Q: What chemical problem does this site pose? The target is a transcriptional regulator with an XRE-family helix-turn-helix domain, from an unclassified Butyrivibrio.
Target sequence: MATKPRSNLFANRLKSIRISRKLKQSEFCESFSIFCGMDKILPVSTLSSWEIGAKRPNYETLIQLADYFGITVDFLIGRSSAENENVGSNGFLFLDDFLVEIEEKDLILYDNKPVFITYNDGQKNYGEWGIYNKRKDVFRCSEQSVRHAPFFKYYACTPDSFPQPKRIK
The starting binder is a 71-residue minibinder.
Starting binder sequence: SKKMLKELKKQLFQLLLVVGRAQGKSDKAVVKEYKRRVKEIEKMSPEEQADLLAEVAFQLTIARAEARRRR

Predicted starting complex, target first:
Amino acid sequence: MATKPRSNLFANRLKSIRISRKLKQSEFCESFSIFCGMDKILPVSTLSSWEIGAKRPNYETLIQLADYFGITVDFLIGRSSAENENVGSNGFLFLDDFLVEIEEKDLILYDNKPVFITYNDGQKNYGEWGIYNKRKDVFRCSEQSVRHAPFFKYYACTPDSFPQPKRIK
Amino acid sequence: SKKMLKELKKQLFQLLLVVGRAQGKSDKAVVKEYKRRVKEIEKMSPEEQADLLAEVAFQLTIARAEARRRR
């Protein structure tokens, strides 16, 4: 016994965005699967079922679709008529499993290397990447150089970062 | 490790995609470049892969900030 398809706003927008980017279904499945880090490529039959409204992705996959397109989930599912970019720098650190906190005294070992810097301003935790320059004792970050400060915490990516460092809060 | 290599590949693709779209490249072209770079990455030692992962994460932060600024 078949269930009635739900509103097709998601299905229509998914298909329309794919077509507007000139992607065949197979090309979309490959690119999206790589974007998500999937072990297997998303089957074309699965994408097709989403585009005709026969099935819906789970909420995790919806978020990944929105991120891949650079749009909001609200636009993708039809709650919003305005195509907005995904506005997050995700505040989520992709490298939690691979970051190891380093002691301030060991910073000199990371000259000209990326170091992840965190601090708390009393309300929020902040984090950003910077290239350490030991001679000037500064970090070159995406928008500005940041001087070394005693309340910062520092993290490096190493092959021995398992078990994982604490999550940045 | 296998987990580190998987994360490196994922973040590399995301970086190549942000940069490629800013340059007007198709996603298909980005996939081609990704596959070429994966072959190089798989030959790296774990220490080299960790260094590259940190560099890719840094560059991805820069690339996303630049993409937002240009809008």

A: The site mixes grease with charge. Target residues I34, F35, Y68, F98, W129 and I131 offer nonpolar and aromatic surface, while E27, E30, E85, D97 and K113 place charges around it. A binder has to cover the first group without stranding the second. The starting binder uses three helices: helices 1 and 2 meet the target's helical part, and helix 3 also reaches the strand residues W129 and I131. Both the structures and the outcomes discussed here are model predictions, likely but unverified by any measurement.

Q: The first candidate carries E7M on helix 1, with F58Y and I62K on helix 3. How does it compare with the starting binder, the first reference?

A: Predicted binding is weaker, so the reference stays. In the reference, E7 lies against target F98, F58 covers W129 and I131, and I62 touches S142. The model settles on no reliable placement for the candidate, so its new contacts can't be read. One possible factor is that I62K puts a charge where a greasy side chain was, but the three mutations can't be separated.

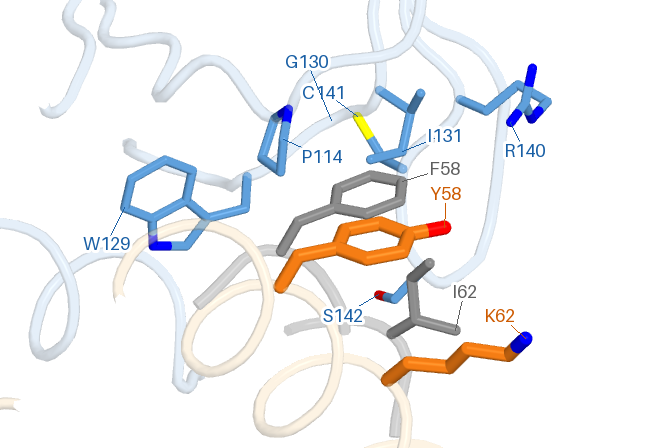
F58Y and I62K near target residues W129, I131 and S142, with the old side chains gray, the new ones orange and the target's residues blue. In every panel, a dashed line is a polar contact in that particular model; some don't hold up in repeat predictions, and the text doesn't count them.

Q: Now K3F on helix 1, D27W and Y34H on helix 2, and E55M on helix 3?

A: Predicted binding is much stronger, and all four mutations enter the reference. K3 gives up its salt bridge with target D97, but F3 keeps F98 and adds P163. D27 touches L23 and hydrogen-bonds to Y68; W27 instead covers R21, Y68 and F69. H34 still rests on I34, and M55 makes firm contact with P114 and I131, where E55 hardly reached. The likely common thread is more nonpolar surface facing a greasy site, though the binder also shifts and no single mutation can claim the gain.

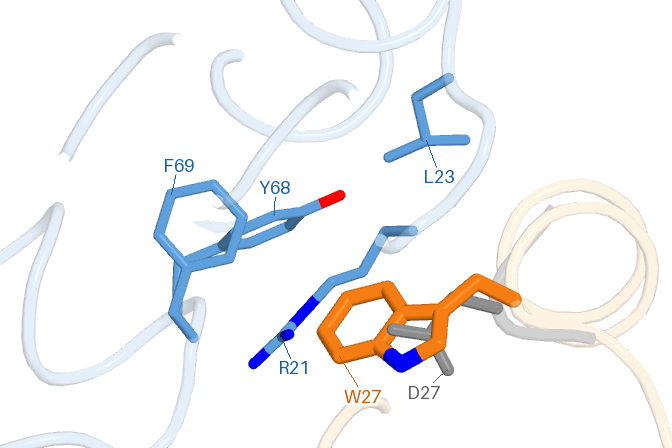
D27W beside target residues R21, L23, Y68 and F69, with the old binder laid onto the new pose.

Q: From that reference, what do K10I on helix 1, H34M on helix 2, and D51W and M55L on helix 3 do?

A: They bring a large predicted loss, and the reference is unchanged. Before the mutations, K10 packs against target F35, H34 against I34 and M55 against P114 and I131, while D51 forms a salt bridge with K113. The candidate has no dependable predicted placement. D51W removes the negative charge that pairs with K113, which may contribute.

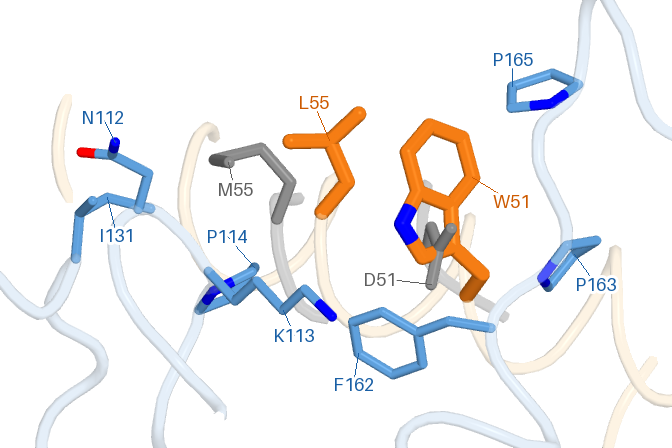
D51W and M55L near target residues K113, P114 and I131.

Q: And K35T on helix 2 with F58M and R64P on helix 3?

A: This candidate is predicted to bind more weakly, so none of it is kept. K35 bridges to target E30 and lies along I34; T35 keeps only I34. M58 still covers W129 and I131 but loses the P114 and G130 contacts of F58. Position 64 matters little to the interface either way. The shorter, uncharged T35 and the loss of an aromatic ring at 58 both fit the result, without showing which counts more.

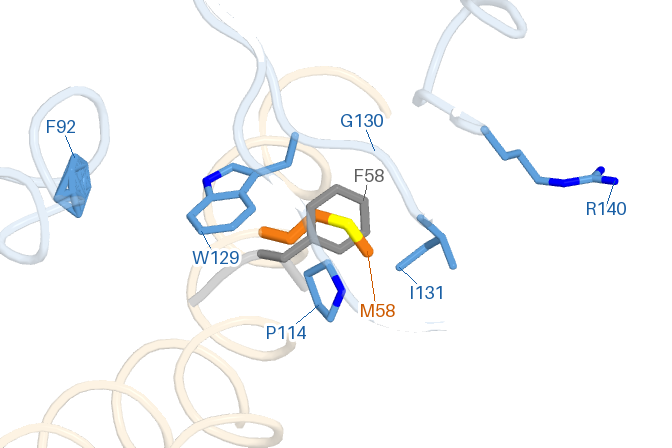
F58M near target residues P114, W129, G130 and I131.

Q: What about W27D on helix 2, with D51M, A54G and F58Y on helix 3?

A: Much weaker, according to the prediction; the reference holds. W27 covers target R21, Y68 and F69, D51 pairs with K113, A54 touches P114, and F58 spans P114 to I131. No trustworthy pose emerges for the candidate. A small, charged aspartate can't replace tryptophan's broad aromatic surface, a plausible part of the loss.

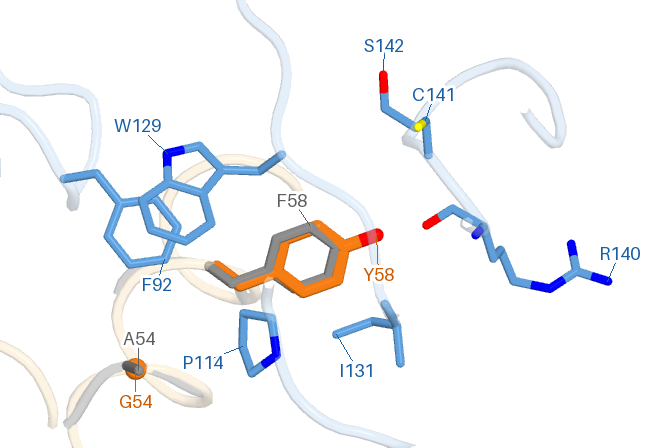
A54G and F58Y near target residues P114, W129 and I131, with the candidate laid onto the earlier design's pose.

Q: Consider L53Y, A57T and F58W, all on helix 3.

A: The prediction is a loss, and the reference remains. L53 rests on target F162, A57 on L95 and F58 on the W129 and I131 patch. In the candidate, Y53 and T57 have no lasting contact and W58 only grazes Y119, as the binder shifts. The larger side chains at 53 and 58 may not fit the existing packing; aromatic character alone doesn't preserve it.

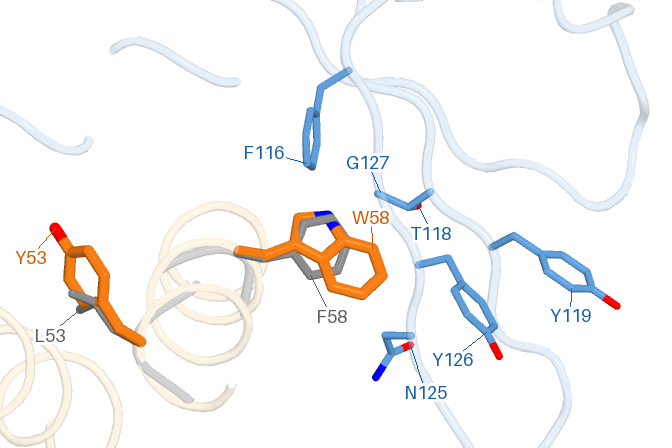
L53Y and F58W near target residue Y119, with the old binder laid onto the new pose.

Q: Next, W27D, V31Q and K35R on helix 2, plus A57L on helix 3?

A: Predicted binding drops sharply, leaving the reference as it was. There, W27 covers target R21, Y68 and F69, V31 touches S31, K35 bridges to E30, and A57 meets L95. The candidate's placement is too uncertain to give new contacts. W27D and V31Q both swap nonpolar surface for polar groups, which probably doesn't help, while K35R at least keeps the positive charge.

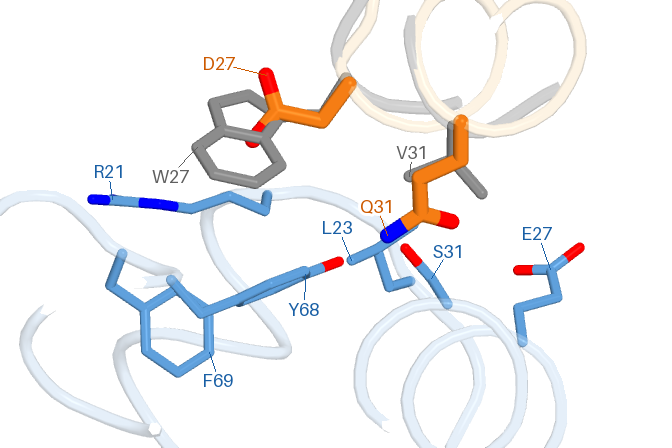
W27D and V31Q near target residues R21, S31, Y68 and F69, with the candidate laid onto the earlier design's pose.

Q: Does the picture differ for Q11F on helix 1, K35N on helix 2, and A57L and F58M on helix 3?

A: It is a predicted loss, so the reference carries on. Some contacts grow: F11 reaches target F98, and L57 adds F98 and W129 to L95. Against that, N35 loses the salt bridge with E30 and most of its packing, and the unmutated Q14 loses its hydrogen bond to the backbone of D67. Added greasy contact evidently doesn't guarantee a gain, perhaps because these other contacts go.

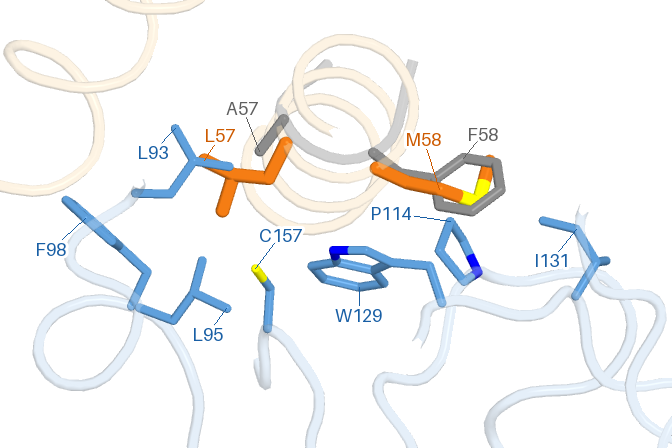
A57L and F58M near target residues L95, F98, P114, W129 and I131.

Q: K9D and K10Q on helix 1, with F58Q on helix 3?

A: A large loss is predicted, and no mutation is adopted. K9 lies only at the edge of target I34, F35 and G37, K10 packs on F35, and F58 covers P114, W129, G130 and I131. The model can't place the candidate with confidence. F58Q puts a polar amide against a largely nonpolar patch, a likely handicap.

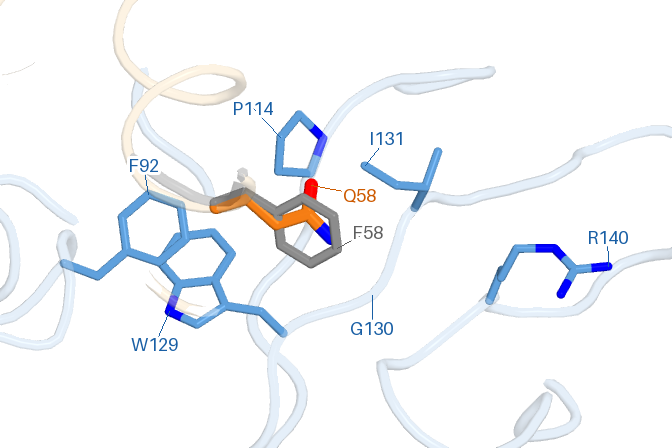
F58Q near target residues P114, W129, G130 and I131, with the candidate laid onto the earlier design's pose.

Q: H34L on helix 2, with L53M and F58Y on helix 3?

A: Binding is predicted to be much weaker, so the reference stands. Y58 keeps every F58 contact and adds a hydrogen bond to the backbone of target R140. M53 trades F162 for C157, and L34 loses I34. The binder also shifts, W27 leaves R21, and Q14 loses its hydrogen bond to the D67 backbone. Those losses may matter, but the contacts don't fully explain so large a drop.

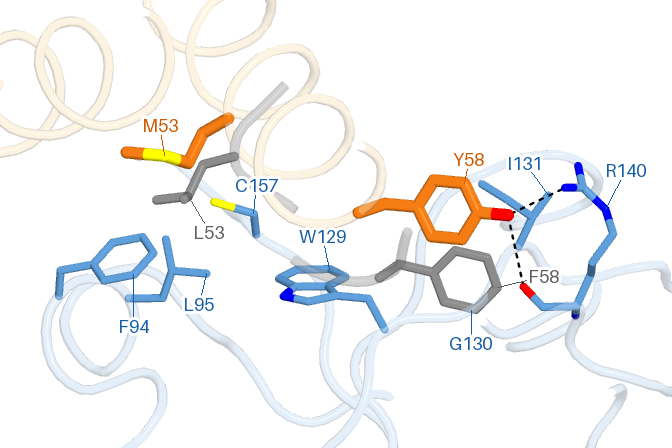
L53M and F58Y near target residues W129, I131, R140 and C157.

Q: Try Q11L on helix 1, W27E on helix 2 and A57G on helix 3.

A: The reference survives a candidate with much weaker predicted binding. E27 hydrogen-bonds to target S31 and Y68 and touches L23, but it gives up W27's packing on R21, Y68 and F69. L11 gains F94, while G57 hardly touches L95. Two hydrogen bonds seem not to repay the lost aromatic surface, although the other mutations and a shifted pose cloud the comparison.

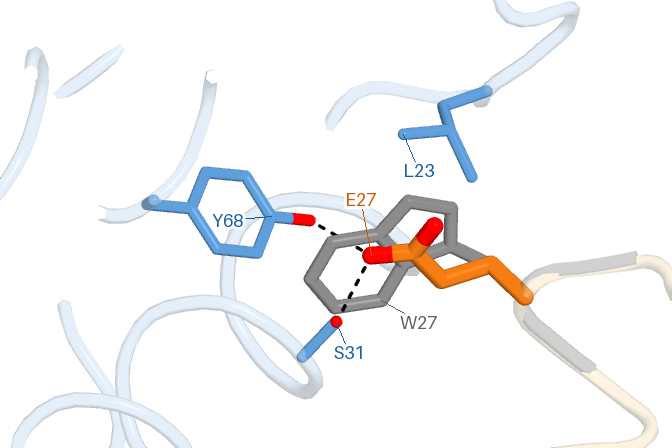
W27E near target residues L23, S31 and Y68, with the old binder laid onto the new pose.

Q: And W27D and H34Y on helix 2, with M55E and F58Y on helix 3?

A: Another large predicted loss, with nothing carried forward. W27 and H34 cover target Y68, F69 and I34 in the reference, while M55 and F58 share P114 and I131. The candidate gets no reliable pose. W27D and M55E each bring a negative charge to a mainly nonpolar contact, a reasonable but unproven cause.

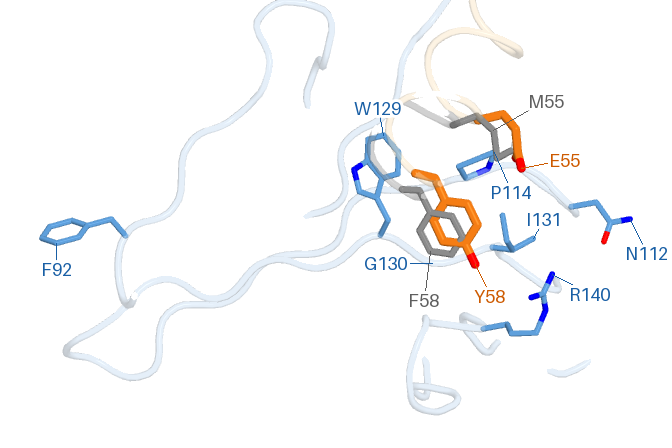
M55E and F58Y near target residues P114, W129, G130 and I131.

Q: What of E7D on helix 1, K28R on helix 2 and L53F on helix 3?

A: Predicted binding is much weaker, and the reference is kept. Yet the contacts look richer: D7 packs on target F98, R28 keeps the salt bridge with E27 and adds a hydrogen bond to the backbone of K22, and F53 adds F98 and C157 to F162. Nothing in these contacts explains the loss.

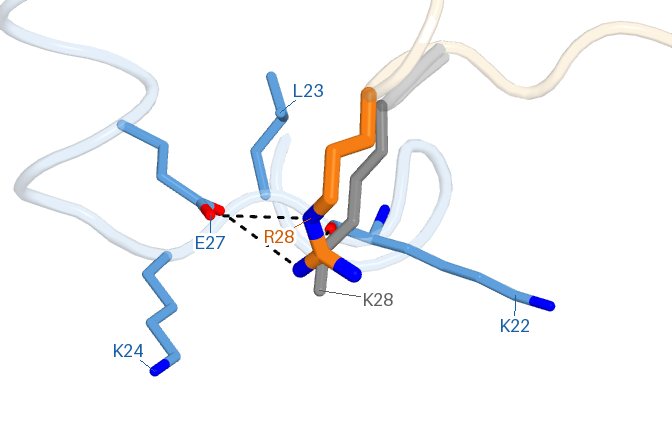
K28R near target residues K22 and E27.

Q: W27D on helix 2, with A54G and T61A on helix 3?

A: The prediction is again far weaker, so the reference doesn't change. W27 has its broad contact with target R21, Y68 and F69, A54 touches P114, and T61 sits loosely near F92. No dependable placement is available for the candidate. Losing tryptophan's surface is the most obvious chemical cost, but the companions remain untested alone.

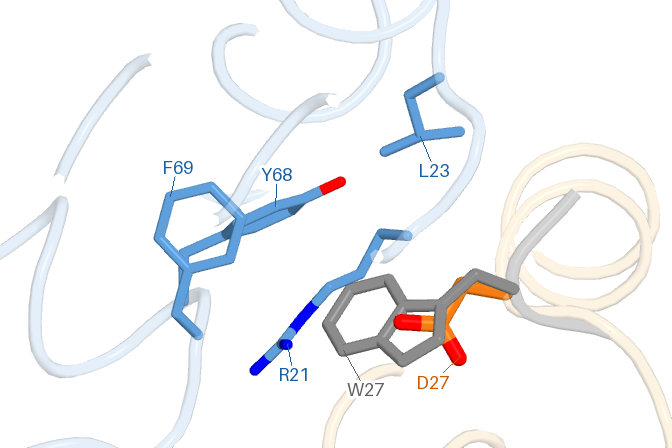
W27D near target residues R21, Y68 and F69, with the candidate laid onto the earlier design's pose.

Q: K35M on helix 2, with P46Y and R64Q on helix 3?

A: Predicted binding is stronger, and all three mutations join the reference. M35 gives up the salt bridge with target E30 but still packs on E30 and I34, and adds S31. Y46 packs on P159 and hydrogen-bonds to its backbone, where P46 had no steady contact. Q64 remains marginal. Methionine's long nonpolar chain probably suits I34, and Y46 adds a new anchor; their shares of the gain are unknown.

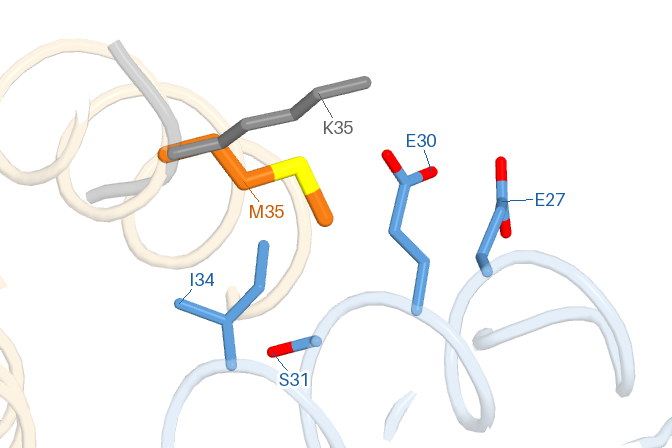
K35M near target residues E30, S31 and I34.

Q: Against this updated reference, how do Q11L on helix 1 and D51E, M55D and F58Y on helix 3 fare?

A: Far worse in predicted binding, so they are dropped. E51 keeps the negative charge but loses the salt bridge with target K113, D55 loses P114 and I131, and Y58 holds W129 but not P114 or I131. L11 gains L95. The pose shifts, and F3 leaves F162 and P163. Putting a short, charged aspartate in place of M55 plausibly weakens the greasy contact.

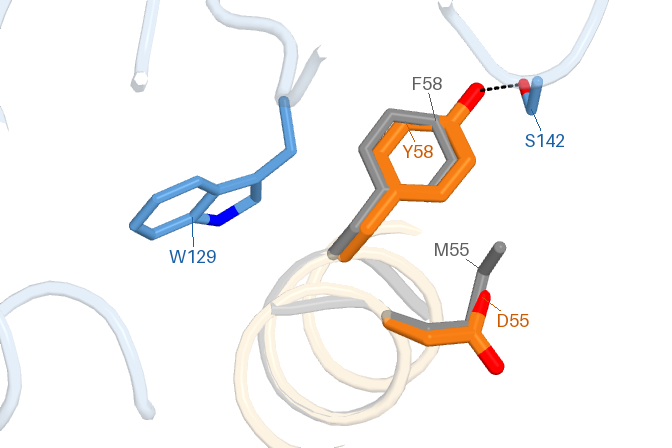
M55D and F58Y near target residues W129 and S142, with the old binder laid onto the new pose.

Q: And Q14L on helix 1, K28R on helix 2, and E47K and A50E on helix 3?

A: A large predicted loss leaves the reference in place. Q14 packs on target F35 and N90 and hydrogen-bonds to the backbones of D67 and S89; L14 keeps F35 but can't make those side-chain hydrogen bonds. R28 retains the salt bridge with E27. K47 and E50 lose the contacts with P159, and E50 also loses F162. The binder adopts a different pose, so the cause can't be pinned to one mutation.

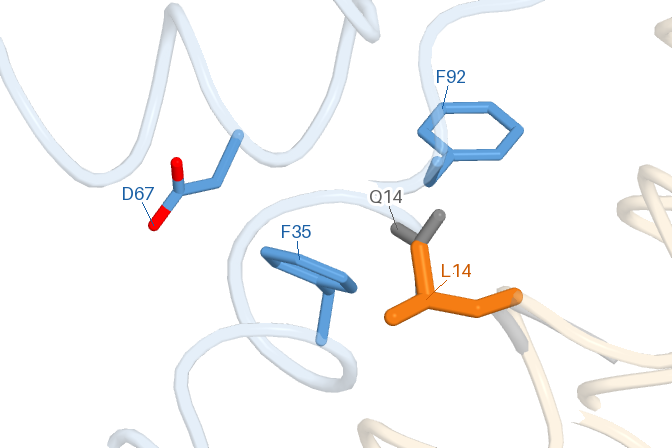
Q14L near target residues F35, D67 and F92, with the old binder laid onto the new pose.

Q: Which design is the overall best?

A: It is the reference formed with K35M, P46Y and R64Q on top of K3F, D27W, Y34H and E55M. Its predicted binding is much stronger than the starting binder's.
Final binder sequence: SKFMLKELKKQLFQLLLVVGRAQGKSWKAVVKEHMRRVKEIEKMSYEEQADLLAMVAFQLTIAQAEARRRR

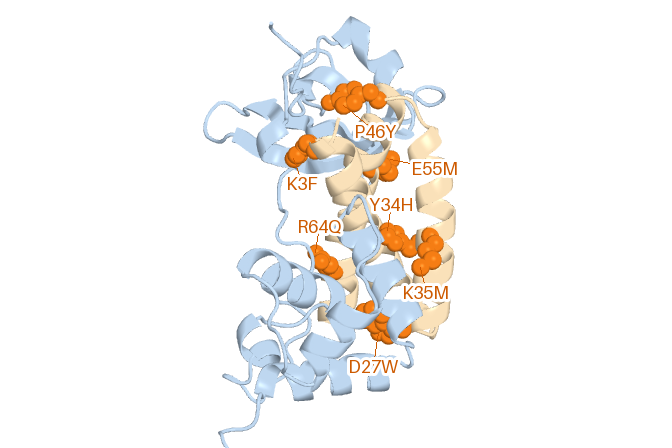
The whole final complex, with the target pale blue, the binder pale orange and the side chains that differ from the start shown as orange spheres.

Q: So what does this target want from a binder?

A: The predictions favor broad nonpolar contact, with a few polar anchors. On helix 1, F3 suits target F98, F162 and P163, and Q14 combines packing on F35 with hydrogen bonds to the backbones of D67 and S89. On helix 2, position 27 calls for a large aromatic: W27 covers R21, Y68 and F69, and every return to an acid there accompanies a large predicted loss. Position 35 favors a long, nonpolar methionine over the lysine, threonine, asparagine or arginine tried.

On helix 3, Y46 anchors at P159, M55 covers P114 and I131, and F58 serves the W129 patch; no candidate replacing F58 improves on it, even with tyrosine. Small A57 and leucine at 53 are also best left alone, and D51 should stay to pair with K113. The things to avoid are acids at 27 and 55, and trading away polar anchors for extra grease. Because the mutations always come in groups, these are preferences at each position, not proven single effects.